The surface this binder covers, on an esterase from Clostridia, combines aromatic side chains with basic and acidic patches. A 63-residue minibinder meets it mainly through its first and third helices.

Target: MMKFELGEKYCWAEQLGSSDQPLPLVILLSGDDSMQQLSEISEMLLPRIEAGMCQPFLITGFGPIDWNRDFSPWYLEGTGGRIFAGKADETLGFMKNTLMPSLQSLFFLKSEVYLVGYSLGGLTALYVHCMLGFTGCGSCSGSLWYPGWLEFLQKHQPSGKVYLSLGGKEEKTKDPLMCEVGTATQKSKEMIAKSAKVTYVKEPGGHFREIPQRIGRAILWLLNP

Starting binder: QLPIHKGASLSDADSFLRRLRREGVTSITREDLRRVFTGLLDDEDVEDLFQVAKRMGIVEAID

Structure prediction before any mutation:
Amino acid sequence: MMKFELGEKYCWAEQLGSSDQPLPLVILLSGDDSMQQLSEISEMLLPRIEAGMCQPFLITGFGPIDWNRDFSPWYLEGTGGRIFAGKADETLGFMKNTLMPSLQSLFFLKSEVYLVGYSLGGLTALYVHCMLGFTGCGSCSGSLWYPGWLEFLQKHQPSGKVYLSLGGKEEKTKDPLMCEVGTATQKSKEMIAKSAKVTYVKEPGGHFREIPQRIGRAILWLLNP
Amino acid sequence: QLPIHKGASLSDADSFLRRLRREGVTSITREDLRRVFTGLLDDEDVEDLFQVAKRMGIVEAID
Repeated sequence: MMKFELGEKYCWAEQLGSSDQPLPLVILLSGDDSMQQLSEISEMLLPRIEAGMCQPFLITGFGPIDWNRDFSPWYLEGTGGRIFAGKADETLGFMKNTLMPSLQSLFFLKSEVYLVGYSLGGLTALYVHCMLGFTGCGSCSGSLWYPGWLEFLQKHQPSGKVYLSLGGKEEKTKDPLMCEVGTATQKSKEMIAKSAKVTYVKEPGGHFREIPQRIGRAILWLLNP
Repeated sequence: QLPIHKGASLSDADSFLRRLRREGVTSITREDLRRVFTGLLDDEDVEDLFQVAKRMGIVEAID
């Protein structure tokens, strides 16, 4: 693992698998959780890379991330008066103008780039992919209940490949916003299918089940030609 | 002692554990999680969230 700083952000990058060819890039939008998730993601994916069932790749993450500020696309006062400050455009700008150019100078990379995130990180992965047009993205248990998301998606159809997943128990919540997540994810799949290759995987359990393994499944699908 | 909120929403869970880690907490328990998210988590959810907290390093080491 390489660790480095870019302005006020700490960053890390890890190559999974050996290759003499340029690597695809996976940007993990898990904020300060990303390094803790990497060991389990690696444990899942390295055997598949060695078996030729997944291509080698570079995976990266960065922080600090103020979750409700940096992983929200626009302002929202949520349940209980909680503020989502809507600063995902700053996160997008950092990735486009600072992180990706630095990684391109440090590693042997293809033009093939994927964003993968969980919860608000999943919403942000989709948002940034719609705005910038990467190779693809993954939204695992993504916060697609976020008010205004479906209206945004209708106007900003993504290209490439899109992986969606959701725990089957997640919509069975008393939270008045999150209870809509099942319907919103299904509608998102239908809208995305008009412009991109999309899949939707329903996972067993709730929002917190097997988070690194759910992310790993998204990466595996995205990297499959 | 951890501050316990009644009536927290599940959207709080996405940031709650990160706040505790940022504050240097190392001792959250399954009972703390049930109390914070009263009525929102069944036993499976509590266990799953506890594993998230363990991965973050905010649970107490068992002697």

Each step mutates the template, meaning the best binder so far. All structures and effects on binding are computed rather than measured, and may be mistaken.

## Step 1: Positions 15, 45 and 49

What do S15→Y, D45→Q and L49→W do together?

Prediction: The modelled interaction gets much weaker, leaving no reliable pose. In the template, S15 grazes target N68, while on helix 3, D45 pairs with target K169 and L49 rests against target F208. Lost charge or added bulk could be responsible.

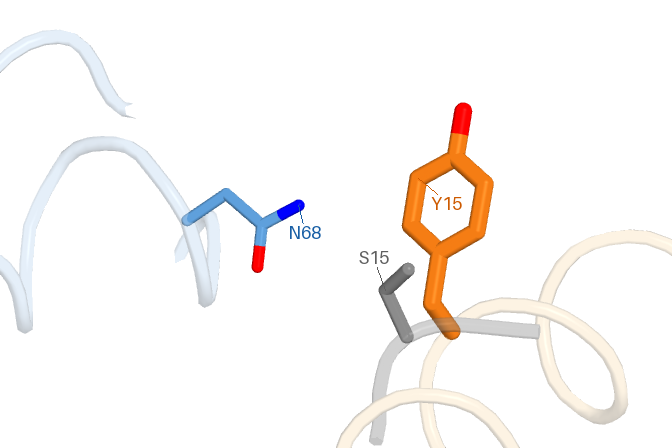
S15→Y near target N68, overlaid on the earlier pose, with the old side chain gray, the new orange and the target blue. These views use one predicted model apiece and draw its polar contacts as dashes; the discussion ignores those that don't recur across predictions.

## Step 2: Two aromatic rings

How do R18→Y and D48→W fare?

Prediction: They score far below the template. R18 formed a salt bridge with target D33 and touched target W67; D48 bridged to target R209 and touched target F208. Neutral rings cannot replace those charge pairs, which may explain why no convincing pose emerges.

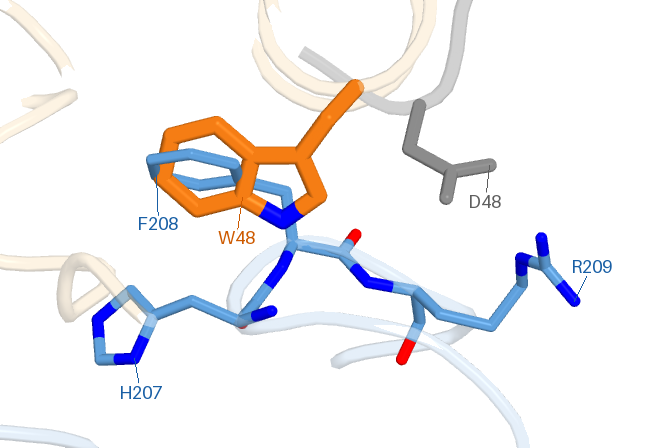
D48→W overlaid on the earlier pose, beside target H207, F208 and R209.

## Step 3: Positions 12, 18 and 48

What follows from D12→E, R18→I and D48→S?

Prediction: Together they are predicted to destabilize the complex greatly. The original residues paired with target R82, D33 and R209, respectively, and only position 12 keeps its charge. The new contacts are uncertain, but losing charges on both helices is again a plausible cause.

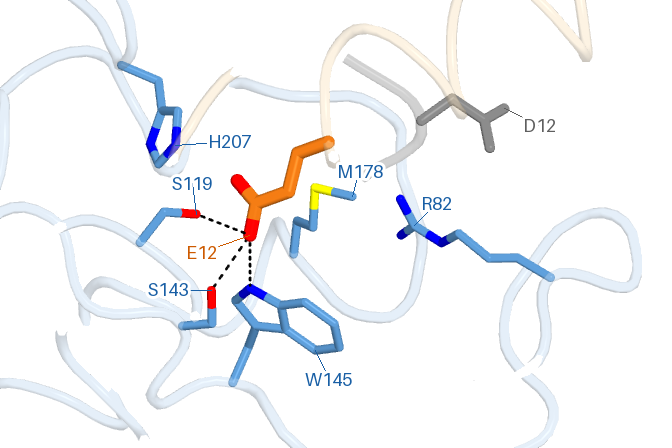
D12→E with target residues including R82, W145 and H207.

## Step 4: Along helix 3

What happens with E44→Y and L49→M?

Prediction: This variant is predicted to bind much more weakly, and cannot be placed reliably. Tyrosine lacks the charge that linked E44 to target K169 and R209, and flexible methionine may fit target F208 less snugly than leucine did.

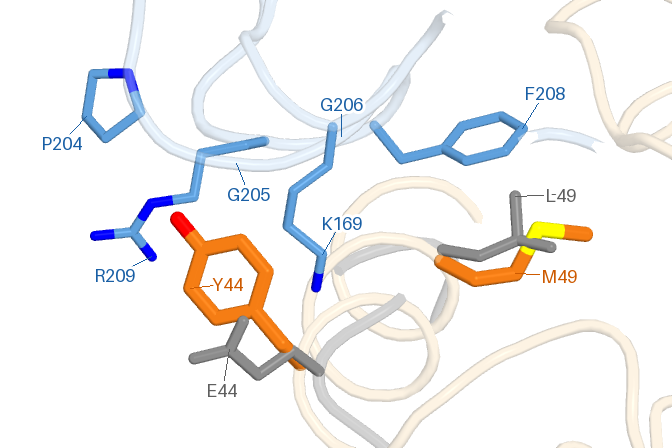
E44→Y and L49→M near target K169, F208 and R209.

## Step 5: Along helix 1

How does the complex respond to D12→R and D14→E?

Prediction: The pair is predicted to be very harmful. D12 formed a salt bridge with target R82, and D14 lay against target W67. Arginine at 12 could repel target R82, but the pose is unresolved and neither mutation is tested alone.

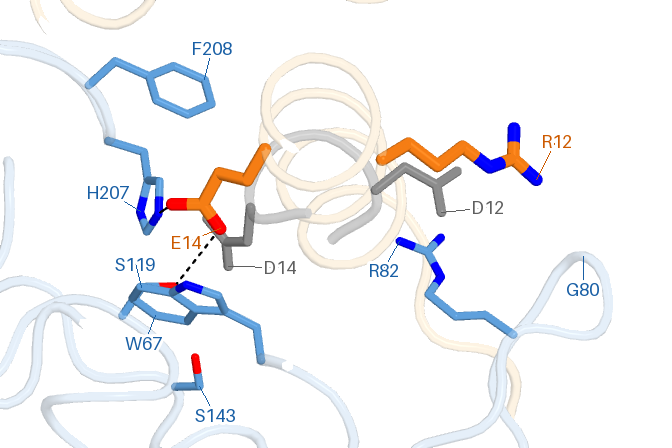
D12→R and D14→E with target residues including W67, R82 and H207.

## Step 6: Two loop positions

What is the effect of S9→T and G39→P?

Prediction: They are predicted to be harmless but bring no gain, so the template stays. S9's hydrogen bond to target D175 gives way to threonine packing against target T79 and D175. Proline loses glycine's faint touch on target K174, and D12 stops packing against target R82. These small changes may offset each other.

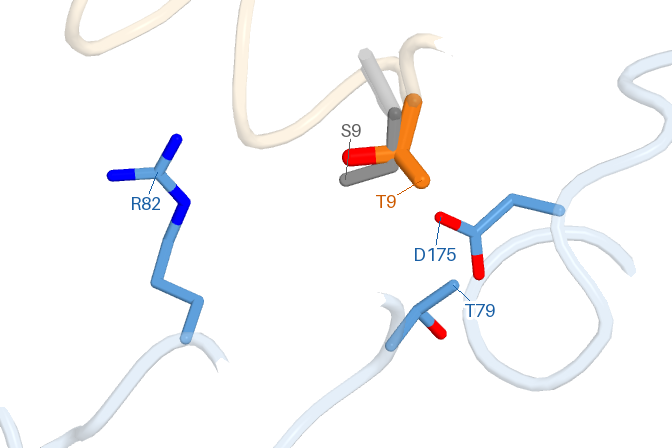
S9→T beside target T79, R82 and D175.

## Step 7: Positions 12 and 21

Where do D12→Q and R21→D leave the design?

Prediction: It scores far below the template, with no dependable pose. Glutamine removes the charge that paired with target R82, while aspartate puts an acid where R21 paired with target D33, probably turning attraction into repulsion.

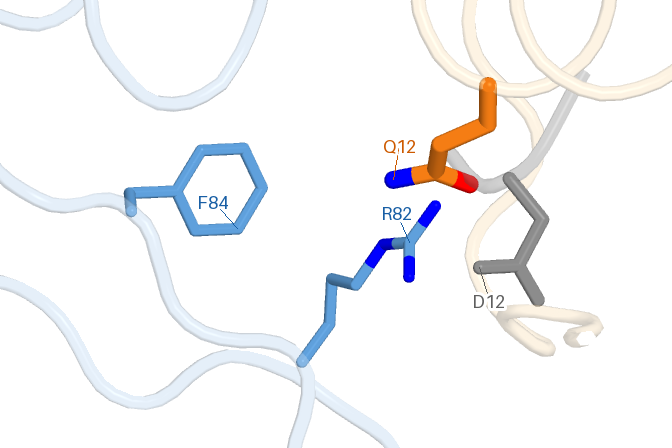
D12→Q near target R82 and F84.

## Step 8: Smaller polar side chains

What comes of D12→S and E44→N?

Prediction: The modelled interaction becomes far weaker. D12 bridged to target R82, and E44 to target K169 and R209. No clear pose remains, suggesting that polarity alone cannot replace charge at one or both sites.

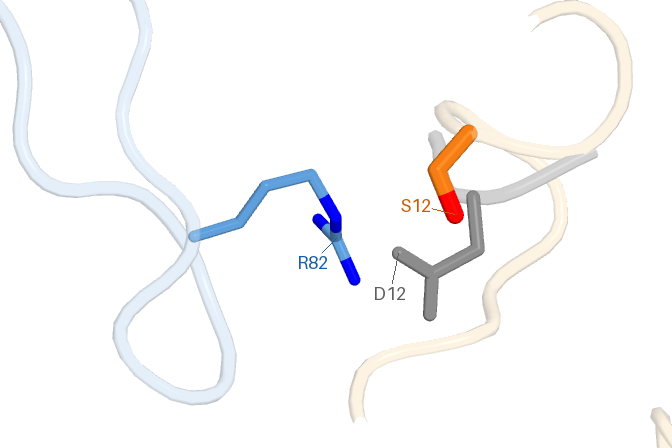
D12→S overlaid on the earlier pose, next to target R82.

## Step 9: Positions 9, 42 and 45

How do S9→R, D42→T and D45→E compare with the template?

Prediction: The variant is predicted to bind far more weakly, and its placement is uncertain. S9 hydrogen-bonded to target D175, and both aspartates paired with target K169. Removing one acid and lengthening the other may upset that cluster, though the bulky arginine could also contribute.

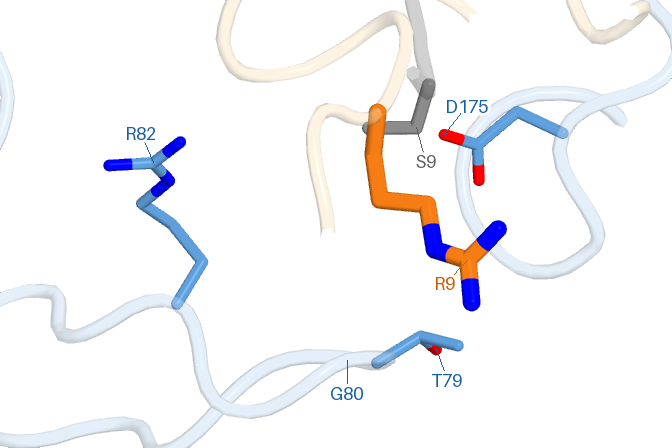
S9→R with target T79, G80, R82 and D175.

## Step 10: Positions 14 and 60

What does D14→E do alongside E60→K?

Prediction: The pair is predicted to stabilize the complex, and both enter the template. Where D14 lay against target W67, E14 hydrogen-bonds to target S119 and H207 and touches target F208. Packing is lost between L10 and target M178, and between D12 and target R82.

Glutamate's longer reach may help, but loop position 60, without lasting contact before or after, could matter through overall charge. The result also points toward D12→R as the likelier problem in step 5.

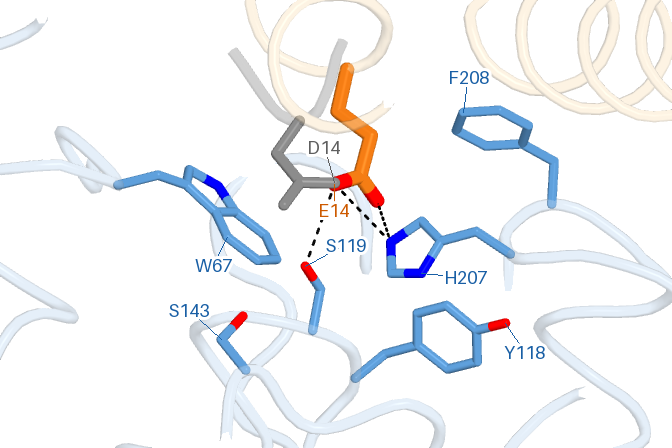
D14→E among target residues including W67, S119, H207 and F208.

## Step 11: Helix 1 and a loop

What changes with S15→Q, F16→Y and T38→P?

Prediction: The modelled interaction gets stronger, and all three are carried forward. Q15 hydrogen-bonds to target N68, which the shorter serine only brushed. Positions 16 and 38 make no lasting target contact in either form. R21 gains a hydrogen bond to target Q36, while S11 loses one to target R82 and A13 leaves target F208. Glutamine's reach is a plausible explanation, though its effect is not isolated.

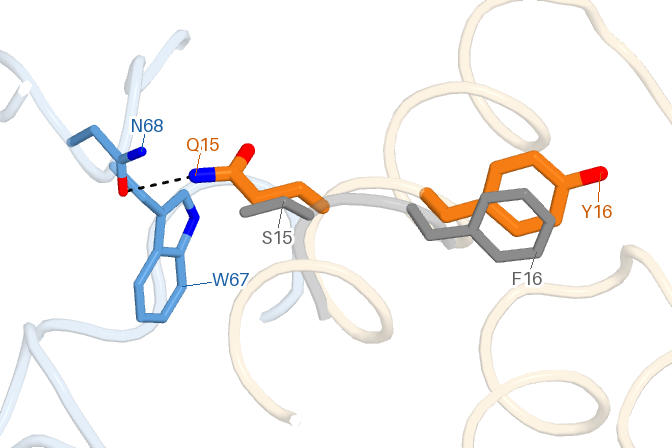
S15→Q and F16→Y near target W67 and N68.

## Step 12: Positions 6 and 37

Do K6→E and F37→Y make a difference?

Prediction: The variant scores below the template and is dropped. Neither loop position holds a target contact before or after, so contacts do not explain the loss.

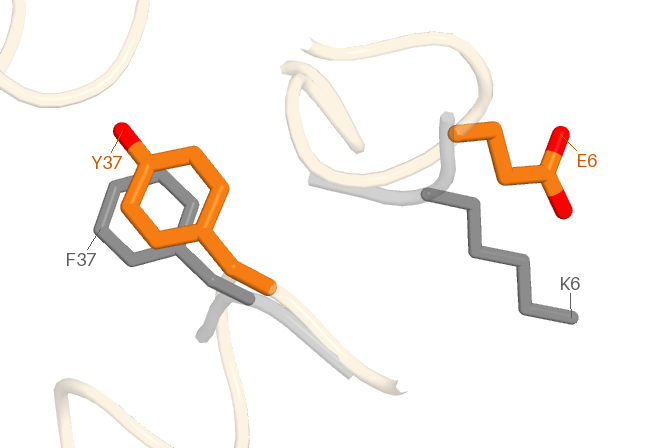
K6→E and F37→Y, with no target residue close enough to draw.

## Step 13: Positions 6 and 62

What if K6→E comes with I62→V?

Prediction: The modelled interaction is about unchanged, and the template stays. Neither loop site engages the target in either form. This hints that F37→Y caused the previous loss, unless I62→V compensates here.

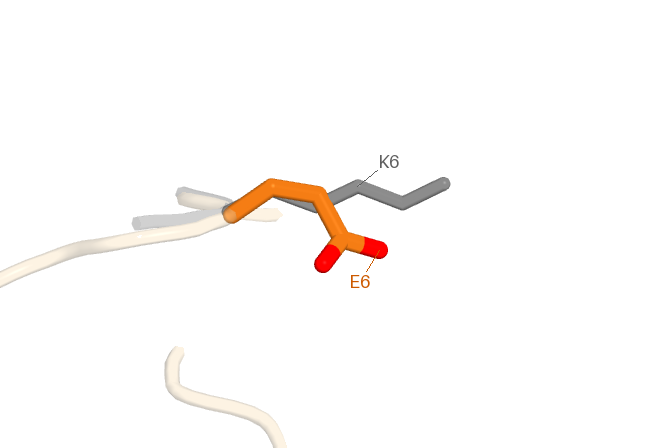
K6→E, with no target residue nearby to show.

## Step 14: Positions 5 and 59

How do H5→N and V59→I turn out?

Prediction: They are predicted to destabilize the complex severely. Neither loop position has a persistent target contact, old or new. Elsewhere, E14 gains packing against target H207 and R21 loses its hydrogen bond to target Q36, which hardly explains so large a drop.

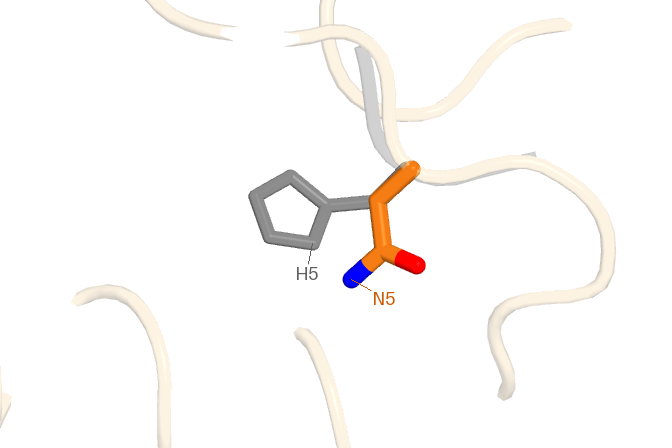
H5→N, with no target residue within drawing range.

## Step 15: Positions 21 and 45

What results from R21→H and D45→W?

Prediction: Much weaker binding is predicted, without a trustworthy pose. R21 formed a salt bridge with target D33 and hydrogen bonds to target Q36 and the target's D32 backbone. Shorter, mostly neutral histidine probably cannot sustain that network, and tryptophan cannot replace D45's salt bridge to target K169.

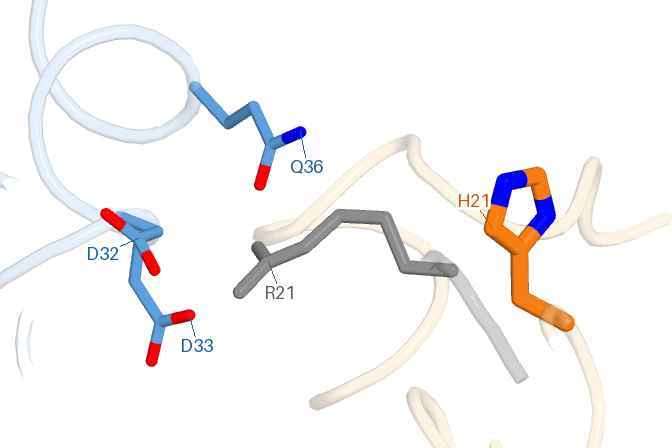
R21→H overlaid on the earlier pose, beside target D32, D33 and Q36.

## Step 16: A loop and helix 3

What do I4→R and A53→V bring?

Prediction: The variant is predicted to bind more tightly and becomes the template. Neither position steadily touches the target before or after, but the pose shifts. L10 gains packing against target W67 and I211, plus a backbone hydrogen bond to target H207. E14 loses its hydrogen bond to target H207 and its packing against target F208, and R18 loses its bridge to target D33. The benefit seems indirect, perhaps through better burial of L10, and cannot be assigned to either mutation.

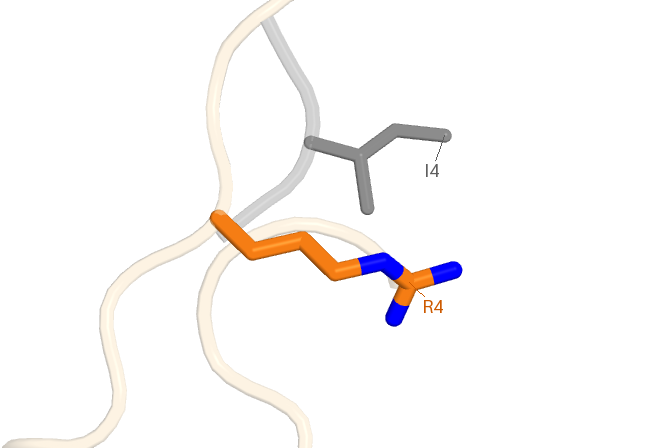
I4→R, with no target residue near enough to appear.

## Step 17: Positions 44 and 55

How does helix 3 take E44→V and R55→P?

Prediction: The design scores far below the template and has no reliable pose. E44 paired with target K169 and R209; R55 paired with target D33 and lay against target Q36, Q37 and P212. Both charges disappear, and proline may also distort the helix.

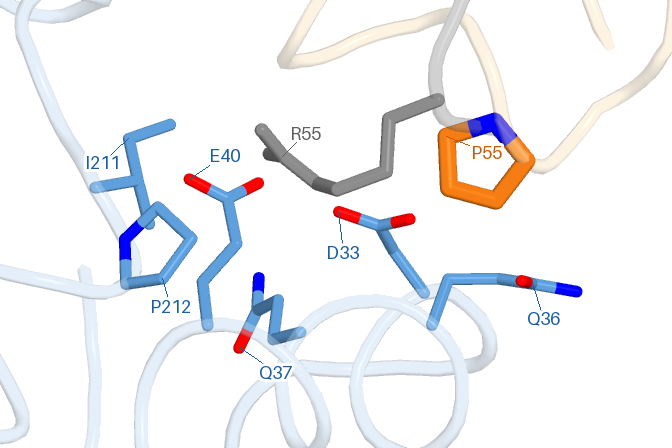
R55→P overlaid on the earlier pose, near target D33, Q36, Q37 and P212.

## What the predictions favor

The best design comes from step 16 and scores far above the start. It carries I4→R, D14→E, S15→Q, F16→Y, T38→P, A53→V and E60→K.

Final binder: QLPRHKGASLSDAEQYLRRLRREGVTSITREDLRRVFPGLLDDEDVEDLFQVVKRMGIVKAID

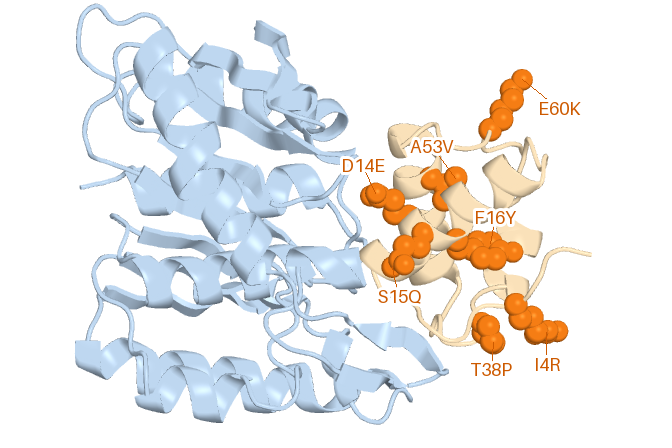
The final complex, with the target pale blue, the binder pale orange and side chains that differ from the start as orange spheres.

In this confidently modelled interface, hydrophobic side chains cover the target's aromatic ones. Binder L10, L40, L49 and V52 gather around target F208, and L10 also meets target W67, Y118 and I211.

Around that core, the predictions favor complementary charges. Binder acids belong at 12 for target R82, at 42, 44 and 45 for target K169, and at 44 and 48 for target R209. Arginines suit the acidic patch, where R18 now pairs with target D32 and R55 with target D33. The longer polar residues E14 and Q15 arrived in favorable combinations, though their contacts depend on the pose: E14 ends up hydrogen-bonded to target W67 and close to the like charge of target D32.

The predictions argue against removing or reversing the paired charges, replacing binder R21, or putting large rings or proline on helix 3's contact face, although each warning comes from combined mutations. Positions without target contacts also deserve care, since changing them can move predicted binding either way.